The target is a lipoprotein from Rufibacter.

Target sequence: MKYLRSLFLLLAPLFLFSCLEEEAPAPENYFITQKDGVKWESEQGASVGLRKGQDSKDADSLFIGGHKVDGWVSMSIGFKGVGTYKLPATGQARYYGLVGGDVVVSSYKLDKDDGNAEIVITEWNPDANVIKGTFRFRARKLTEYSTGSPETVNFTQGEFQGKVNSMP

Starting minibinder sequence: QKRKRISELFQQVKQKFSYVQNKIEANEDMDEDEKKRHEEEAEEILQKFSSAVKKAVKNNENPEIVFEIQIHKLEKKLKKVDKNQ

Predicted complex (target, then binder):
């Protein structure tokens, strides 16, 4: 059993090393996903906003978004901290097809038949005001303002990290 | 500096817009056709806002005034669609 004692002592430094890695310079904000199997990365990272509820009937809302010249992914949850938020029961997910980063040419909302839609908050650091999470969902076209938009869009392997902005 | 401020204003409007869309979807008194109509009306408000901000920047006007007007429009829409009204 000599090796078990030595292995335990070696594991302690690895635990401390993992904590020190968390203190390394934080990466910039990011919002990355696969859109229909193609990497899709927000140009300015994640946009994260927290709207505090006013009373017991008005829950806190967390808004998470990513934006490119060709589209905008918009998600929201009734925020209760770290955890798994199954959609649509605990929030919503939407996609807007864009031209020039601001002209809406199509809109999509969570496909009611997507039984696996979720947003997971994996870290919430209120002192640093930083949130991390993952997501996946399929959205179905609501409206098309120009031709050629697909009927559905599927977001998989979504990952984000961003600083939380207080919203009024 | 001006581009960063404008980006922050757009982010705030987008988040308020998303909140409005959430309240439309949560309104059990609306059928799907009515929800679609309200969602499209809110999208048109957002579309006109983008044009208005670009116009204000081009004319060297204060974009914060355009933001305030847009938030007011979204708040009026929210009162119309929030079933807790």
């Amino acid at each position: 059993m000599k090796y078990l004692r030595s292995l335990f002592l070696l594991l302690a430094p690895l635990f401390l090393f993992s904590c020190l890695e968390e203190e390394a310079p934080a990466p910039e904000n990011y919002f990355i996903t696969q859109k229909d199997g193609v990497k899709w990365e927000s140009e300015q990272g994640a946009s994260v906003g927290l709207r505090k509820g006013q009373d017991s009937k008005d829950a806190d809302s967390l808004f998470i978004g990513g934006h490119k010249v060709d589209g905008w992914v918009s998600m929201s949850i009734g925020f209760k901290g770290v955890g798994t938020y199954k959609l649509p029961a605990t929030g919503q997910a939407r996609y807007y097809g864009l031209v020039g980063g601001d002209v809406v040419v199509s809109s999509y909302k969570l496909d009611k038949d997507d039984g696996n839609a979720e947003i997971v908050i994996t870290e919430w650091n209120p002192d640093a005001n930083v949130i991390k999470g993952t997501f996946r969902f399929r959205a179905r076209k609501l409206t098309e303002y120009s031709t050629g938009s697909p009927e559905t869009v599927n977001f998989t392997q979504g990952e984000f990290q961003g600083k939380v902005n207080s919203m009024p | 500096q001006k581009r960063k401020r404008i980006s922050e204003l757009f982010q705030q409007v987008k988040q308020k817009f998303s909140y409005v869309q959430n309240k439309i979807e949560a309104n059990e008194d609306m059928d799907e056709d009515e929800k679609k109509r309200h969602e499209e009306e809110a999208e048109e408000i957002l579309q006109k806002f983008s044009s208005a901000v670009k116009k204000a920047v081009k004319n060297n006007e204060n974009p914060e005034i355009v933001f305030e007007i847009q938030i007011h429009k979204l708040e009026k829409k929210l009162k119309k669609v929030d079933k807790n009204q």

All structures here are models, and every effect on binding is a prediction drawn from them, not a measurement.

## Candidate 1: position 19

In helix 1 of the starting design, our baseline, Tyr19 hydrogen-bonds to the target's Arg51 and rests against both Arg51 and Phe63. What does Tyr19Asn do?

It is predicted to diminish binding sharply, and no reliable complex emerges. Asparagine can still hydrogen-bond, but probably lacks the reach and flat surface that a ring offers these target residues.

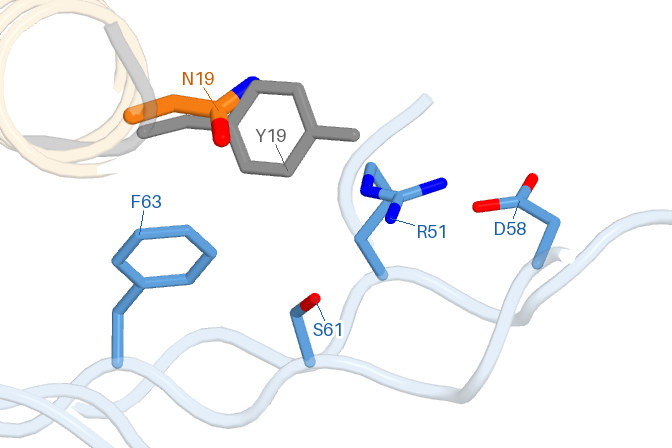
Tyr19Asn near target Arg51 and Phe63, with the old side chain gray, the new one orange and target residues blue. These views use one predicted model apiece and draw its polar contacts as dashes; the text goes by what most predictions agree on, which may be fewer bonds.

## Candidate 2: positions 32, 40, 50 and 84

In helix 2, Glu32 forms a salt bridge with target Lys109, while Glu40 and Ser50 hydrogen-bond to target Thr143 and Asp102, respectively. Asn84 has no lasting partner on the target. How does Glu32Gly + Glu40Phe + Ser50Asn + Asn84Leu fare?

The predicted loss is large, and the binder's placement becomes uncertain. Several polar contacts are disturbed together, so this candidate cannot single out a cause.

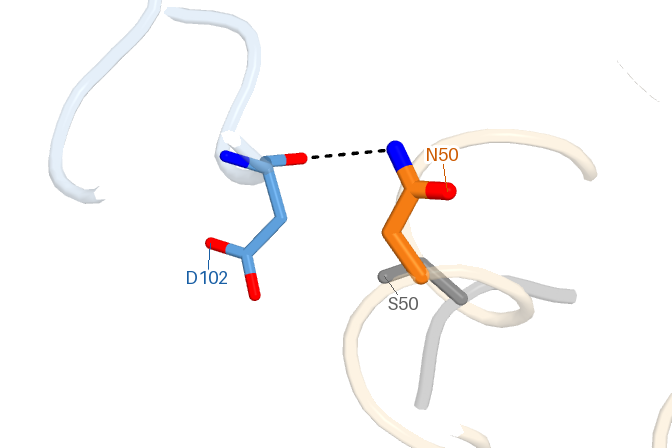
Ser50Asn beside target Asp102.

## Candidate 3: positions 15, 16, 21 and 25

Along helix 1, Gln15 touches target Met167, Gln21 makes a backbone hydrogen bond with target Arg94, and Glu25 pairs with target Lys109. Lys16 makes no consistent contact. What follows from Gln15Asn + Lys16Phe + Gln21Ile + Glu25Tyr?

Computed binding goes far down, leaving no trustworthy arrangement to inspect. Removing the charge opposite Lys109 may contribute, though any of the edits could matter.

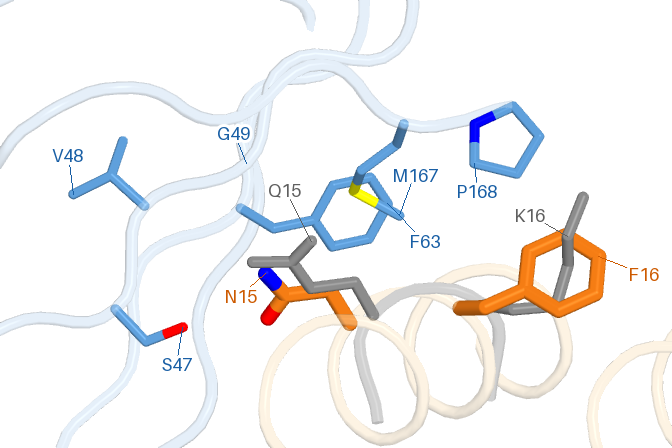
Gln15Asn and Lys16Phe near target Ser47, Phe63 and Met167.

## Candidate 4: positions 15, 40 and 47

The binder's Gln15 touches target Met167, Glu40 hydrogen-bonds to target Thr143, and Gln47 bonds to the backbone of target Val104. What about Gln15Phe + Glu40Asp + Gln47His?

Predicted binding is essentially unchanged, so the baseline stays. Phe15 spreads over the target's Ser47, Val48, Gly49, Phe63 and Met167, and His47 keeps the backbone bond while meeting target Tyr145. However, the shorter Asp40 only grazes Thr143, and binder Glu43 leaves target Tyr96. Gains and losses may cancel.

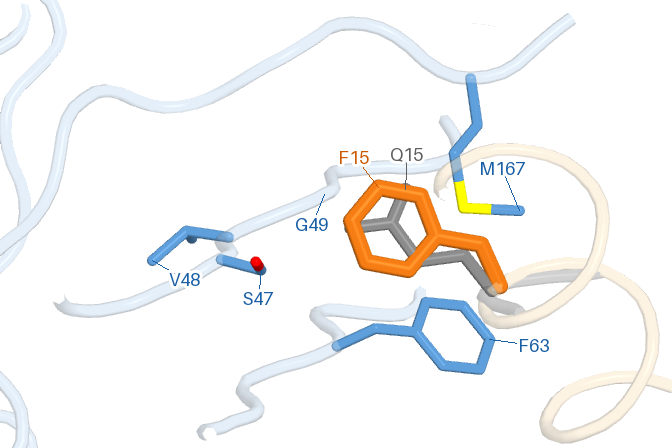
Gln15Phe with target Ser47, Val48, Gly49, Phe63 and Met167.

## Candidate 5: position 50

Binder Ser50 hydrogen-bonds to target Asp102. What happens with Ser50Asn alone?

The edit is computed to be strongly unfavorable, with no dependable binding mode. The site may suit a small hydroxyl and leave little room for an amide. This edit could by itself account for candidate 2's result.

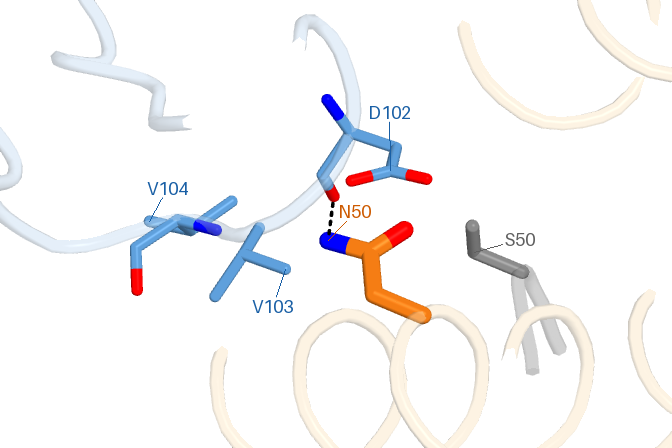
Ser50Asn near target Asp102, Val103 and Val104.

## Candidate 6: position 43

Glu43, in helix 2, lies against target Tyr96 and hydrogen-bonds to target Ser107 and Tyr145. How does Glu43Ala compare?

A large predicted loss follows, and the model cannot place the binder with confidence. Alanine's methyl group cannot accept hydrogen bonds from those hydroxyls, so helix 2 probably loses an anchor.

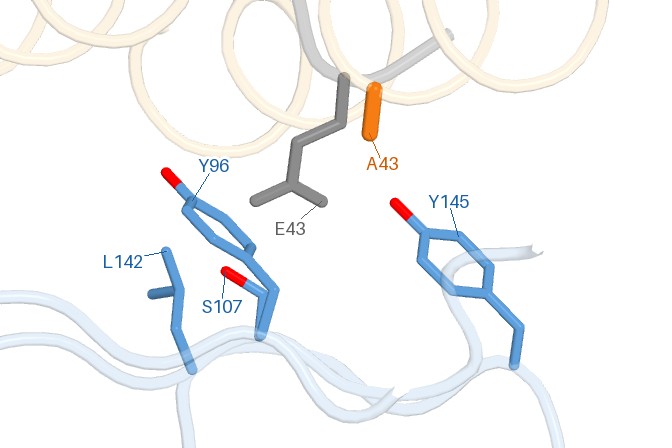
Glu43Ala among target Tyr96, Ser107, Leu142 and Tyr145.

## Candidate 7: positions 17, 22 and 84

Binder Phe17 sits against the target's Trp72 and Tyr96, and Asn22 hydrogen-bonds to its Ser76 and Arg94. Asn84 has no regular target contact. What is the effect of Phe17Lys + Asn22Pro + Asn84Gln?

The predicted effect is strongly negative, with no credible complex. Lysine puts a charge where rings met, and proline tends to break a helix; either could be responsible.

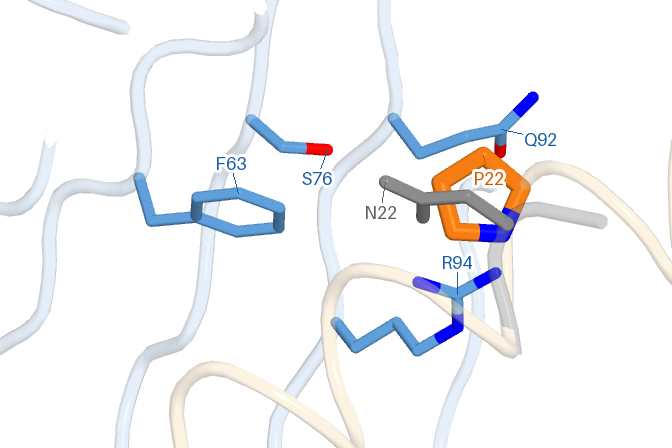
Asn22Pro, laid onto the earlier design's pose, near target Ser76, Gln92 and Arg94.

## Candidate 8: position 25

Binder Glu25 forms a salt bridge with target Lys109. What does reversing its charge with Glu25Arg do?

Computed binding drops steeply, and the docking becomes unreliable. Arginine would face the target's positive Lys109 and nearby Arg94, so attraction probably turns into repulsion.

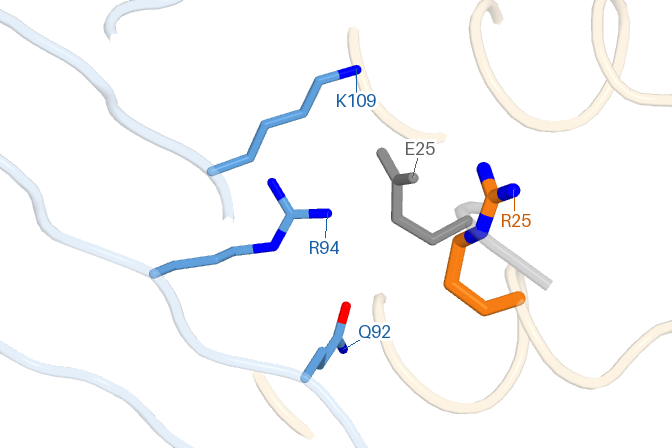
Glu25Arg near target Gln92, Arg94 and Lys109.

## Candidate 9: position 15

Binder Gln15 touches target Met167. How does Gln15Phe fare by itself?

It is predicted to boost binding and becomes the baseline. The binder settles differently, with the ring covering target Ser47, Val48, Gly49, Phe63 and Met167. This largely nonpolar patch probably rewards a broad hydrophobic side chain. In candidate 4, the accompanying edits apparently offset that benefit.

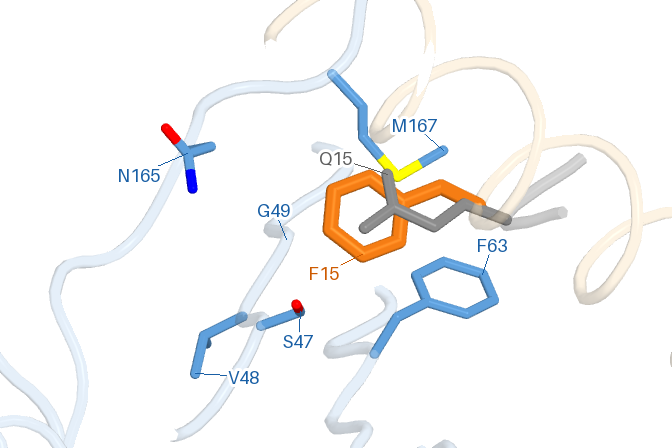
Gln15Phe against target Ser47, Val48, Gly49, Phe63 and Met167.

## Candidate 10: positions 10, 25, 40 and 50

In the new baseline, Phe10 touches target Leu11, and Glu25 contacts target Gln92 and pairs with Lys109. Glu40 and Ser50 still bond to target Thr143 and Asp102. What comes of Phe10Leu + Glu25Met + Glu40Pro + Ser50Leu?

The combination is predicted to diminish binding greatly, and its position on the target is unresolved. A missing charge, a proline in helix 2 and extra bulk at position 50 are all plausible causes.

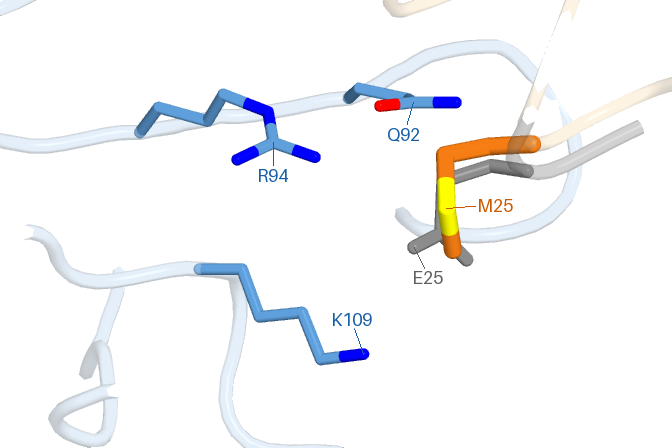
Glu25Met near target Gln92, Arg94 and Lys109.

## Candidate 11: positions 15, 17, 21 and 49

Binder Phe15 covers the patch around target Phe63, Phe17 meets target Trp72 and Tyr96, and Gln21 contacts target Arg94. Phe49 has no stable target contact. How does Phe15Ser + Phe17Tyr + Gln21Glu + Phe49Met compare?

The result is a heavy predicted loss, without a convincing complex. Serine gives up the ring favored in candidate 9, which likely explains part of it, but the edits cannot be separated.

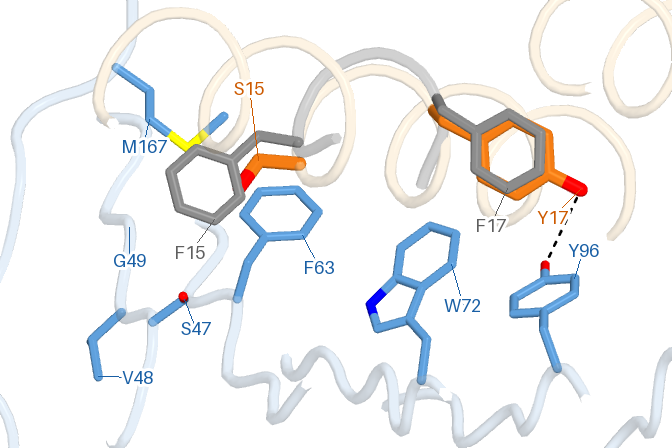
Phe15Ser and Phe17Tyr near target Phe63, Trp72, Tyr96 and Met167.

## Candidate 12: position 40

Binder Glu40 touches and hydrogen-bonds to target Thr143. What does the shorter acid of Glu40Asp do?

Computed binding goes down. Asp40 loses Thr143 and sits near the target's negative Glu144. As the binder moves, Glu32 parts from target Lys109 and Lys36 from target Leu142, although Lys23 gains a salt bridge to target Asp58. Glutamate's extra length probably lets it reach the hydroxyl while avoiding the like charge.

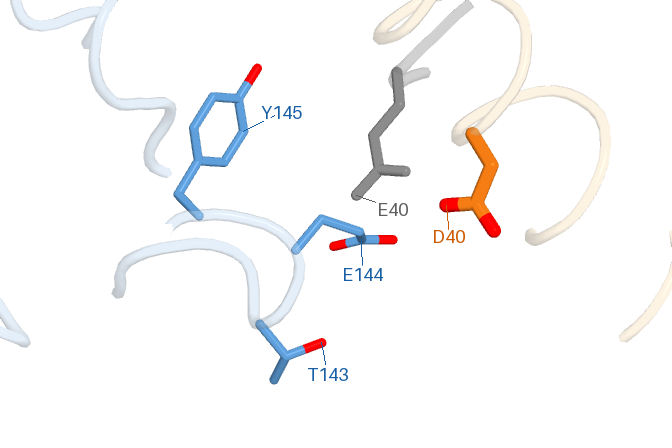
Glu40Asp beside target Thr143, Glu144 and Tyr145.

## Candidate 13: positions 10, 15, 19 and 39

The binder's Phe10 touches target Leu11, Phe15 and Tyr19 both meet target Phe63, and Tyr19 also lies along target Arg51. Glu39 pairs with target Lys109 and touches Leu142. What about Phe10Tyr + Phe15Met + Tyr19Phe + Glu39Asp?

The set is computed to be unfavorable. Tyr10 bonds to the backbone of target Gly101, Met15 covers the same patch as before, Phe19 extends its contacts, and Asp39 pairs with target Arg94 and Lys109. But the binder shifts, breaking its Asn22 bond to target Ser76 and its Glu32 bridge to Lys109. The contacts alone do not settle why it loses.

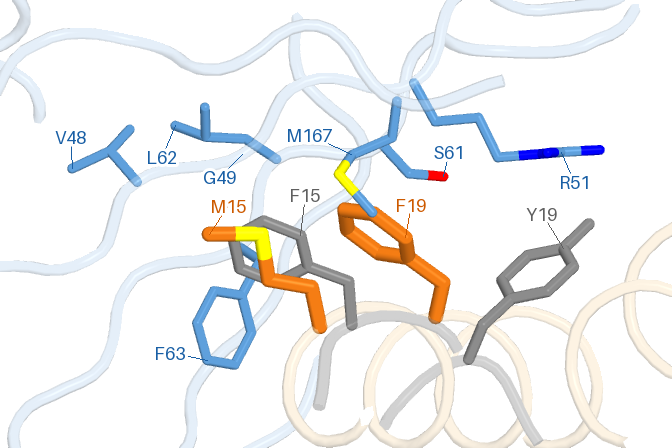
Phe15Met and Tyr19Phe near target Arg51, Ser61, Phe63 and Met167.

## Candidate 14: position 3

Arg3, at the start of helix 1, touches the target's Phe17. What does Arg3Lys do?

The predicted effect is neutral, and the baseline stays. Lys3 keeps the charge but makes no persistent target contact, suggesting that the old contact contributed little.

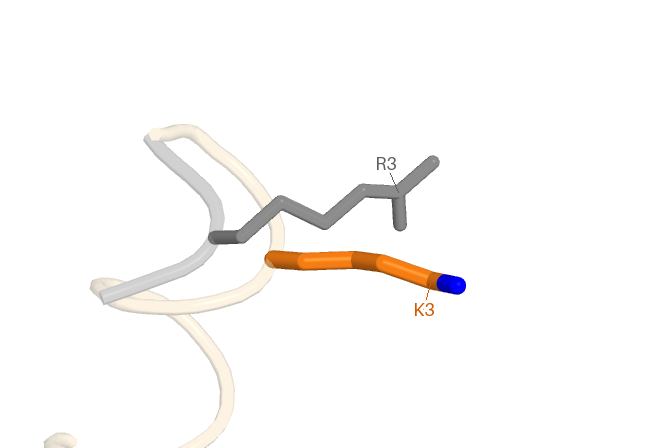
Arg3Lys, with the old binder laid onto the new pose and no target residue close enough to draw.

## Candidate 15: positions 11, 18 and 57

Binder Gln11 hydrogen-bonds to target Ser47, while Ser18 touches target Phe63 and bonds to Ser74. Val57 makes no regular target contact. How does Gln11Lys + Ser18His + Val57Arg fare?

This is a predicted gain, and all three edits enter the baseline. His18 lies across target Phe63, Ser74, Met75 and Ser76, hydrogen-bonding to both serines. Arg57 forms a salt bridge with target Asp102, while Lys11 only brushes target Gln44. The binder's repositioning brings Phe10 to target Leu98 and Asp102 but draws Phe15 away from target Ser47 through Gly49. The polar ring and new charge pair are plausible contributors, though neither is tested alone.

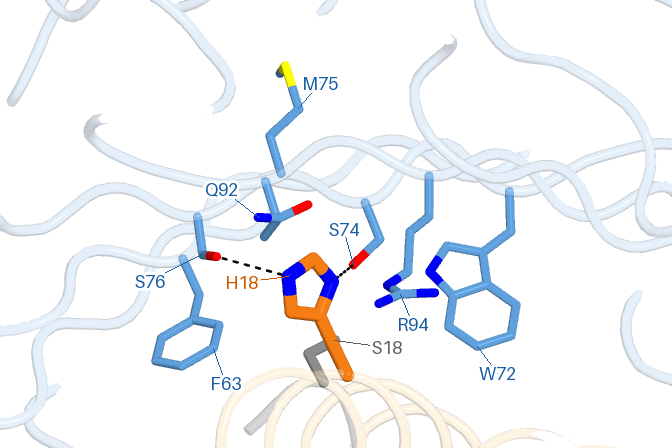
Ser18His among target Phe63, Ser74, Met75 and Ser76.

## Candidate 16: positions 25, 43, 46 and 49

Binder Glu25 pairs with target Lys109, and Glu43 bonds to target Ser107 and Tyr145. Leu46 nestles against target Tyr96 and Val104, while Phe49 skims target Asp102. What follows from Glu25Pro + Glu43Ile + Leu46Ala + Phe49Ile?

Computed binding falls a long way, and no well-defined complex remains. Both glutamates were sensitive to single edits, so their removal is a likely cause; proline and the smaller Ala46 may add to it.

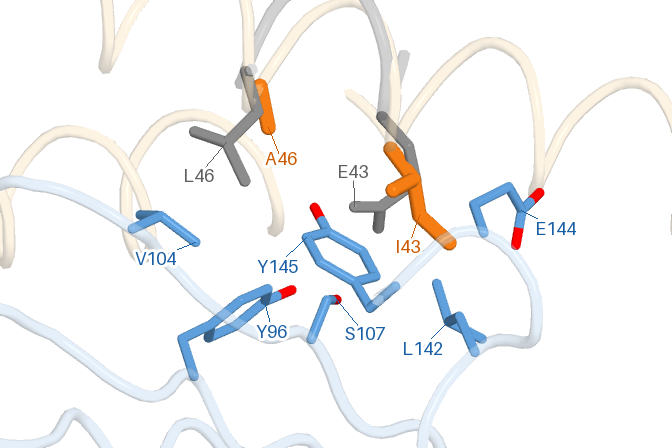
Glu43Ile and Leu46Ala, laid onto the earlier design's pose, near target Tyr96, Val104, Ser107 and Tyr145.

## Candidate 17: position 43

Binder Glu43 hydrogen-bonds to target Ser107 and Tyr145. What happens when Glu43Gln keeps the shape and removes the charge?

The predicted effect is negative. Gln43 retains both bonds and binder Phe15 regains target Ser47 and Val48, but binder Glu39 loses target Lys109, Phe10 loses target Leu98, and Val53 loses target Val103. A carboxylate is generally a stronger hydrogen-bond acceptor than an amide, which may explain why glutamate outperforms both glutamine and alanine here.

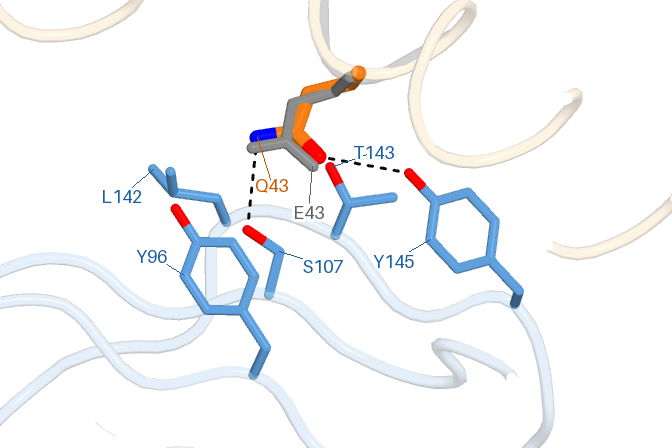
Glu43Gln near target Tyr96, Ser107, Thr143 and Tyr145.

## Candidate 18: positions 7, 14, 19 and 30

Binder Lys14 lies against target His67 and Trp72, and Tyr19 bonds to target Arg51 and touches Phe63. Neither Ser7 nor the loop residue Met30 holds a target contact. What does Ser7Leu + Lys14Met + Tyr19His + Met30Leu do?

It is predicted to boost binding and becomes the baseline. Leu7 reaches target Gln44 and His67, and Met14 fits against target Trp72, Tyr96 and Val104. His19 preserves tyrosine's contacts, consistent with a need for a ring, while Leu30 stays out of the interface. Binder Lys11 now bonds to target Ser47 and touches His67 and Trp72. Better nonpolar packing may explain the gain, but no edit can be credited individually.

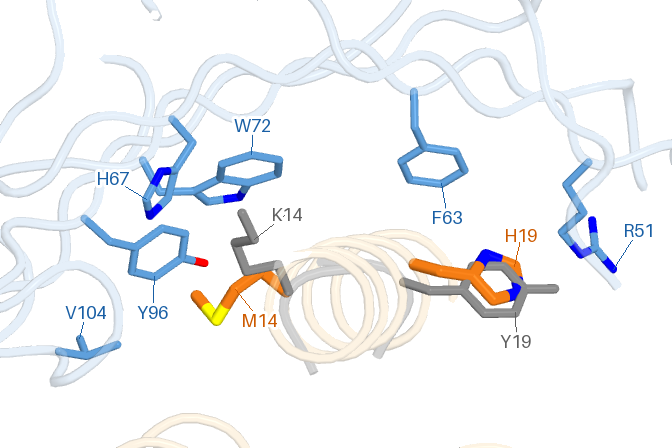
Lys14Met and Tyr19His with target Arg51, Phe63, His67, Trp72, Tyr96 and Val104.

## What the predictions favor

Candidate 18 is the best design overall, with a confidently modelled interface and a large predicted gain over the start. It carries Ser7Leu + Gln11Lys + Lys14Met + Gln15Phe + Ser18His + Tyr19His + Met30Leu + Val57Arg.

Final sequence: QKRKRILELFKQVMFKFHHVQNKIEANEDLDEDEKKRHEEEAEEILQKFSSAVKKARKNNENPEIVFEIQIHKLEKKLKKVDKNQ

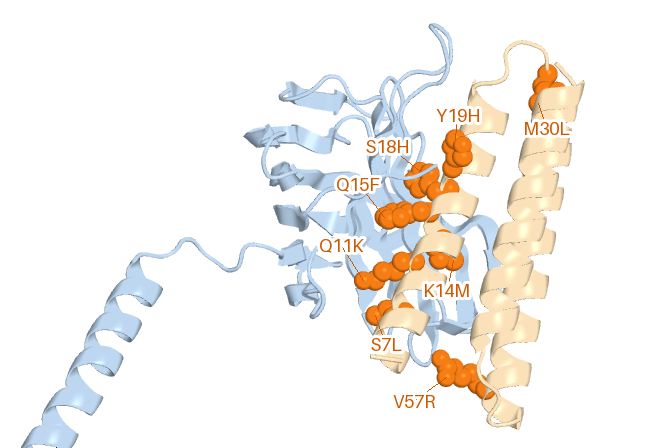
The whole final complex, with the target pale blue, the binder pale orange and side chains that differ from the start as orange spheres.

The predictions favor two binder helices lying across the target's strands. On helix 1, position 15 wants a broad hydrophobic side chain near target Phe63, and phenylalanine there is the only gain traced to a single edit. Position 19 appears to need a ring beside target Arg51. With support only from combined edits, the models also favor nonpolar residues at 7 and 14, near target His67 and Trp72, and histidine at 18 to bond with target Ser74 and Ser76.

Around this core, they favor an acid at binder position 25, facing target Arg94 and Lys109, and glutamate at 43 for target Ser107 and nearby hydroxyls. Position 50 suits a small serine beside target Val104. Arg57 complements target Asp102, and Leu46 covers target Tyr96 and Val104, though neither is isolated.

The edits to avoid, by these predictions, are a positive charge at 25, asparagine at 19 or 50, removal of the acid at 43 and shortening of the one at 40. Prolines in the contacting helices also look risky, although they appear only alongside other edits.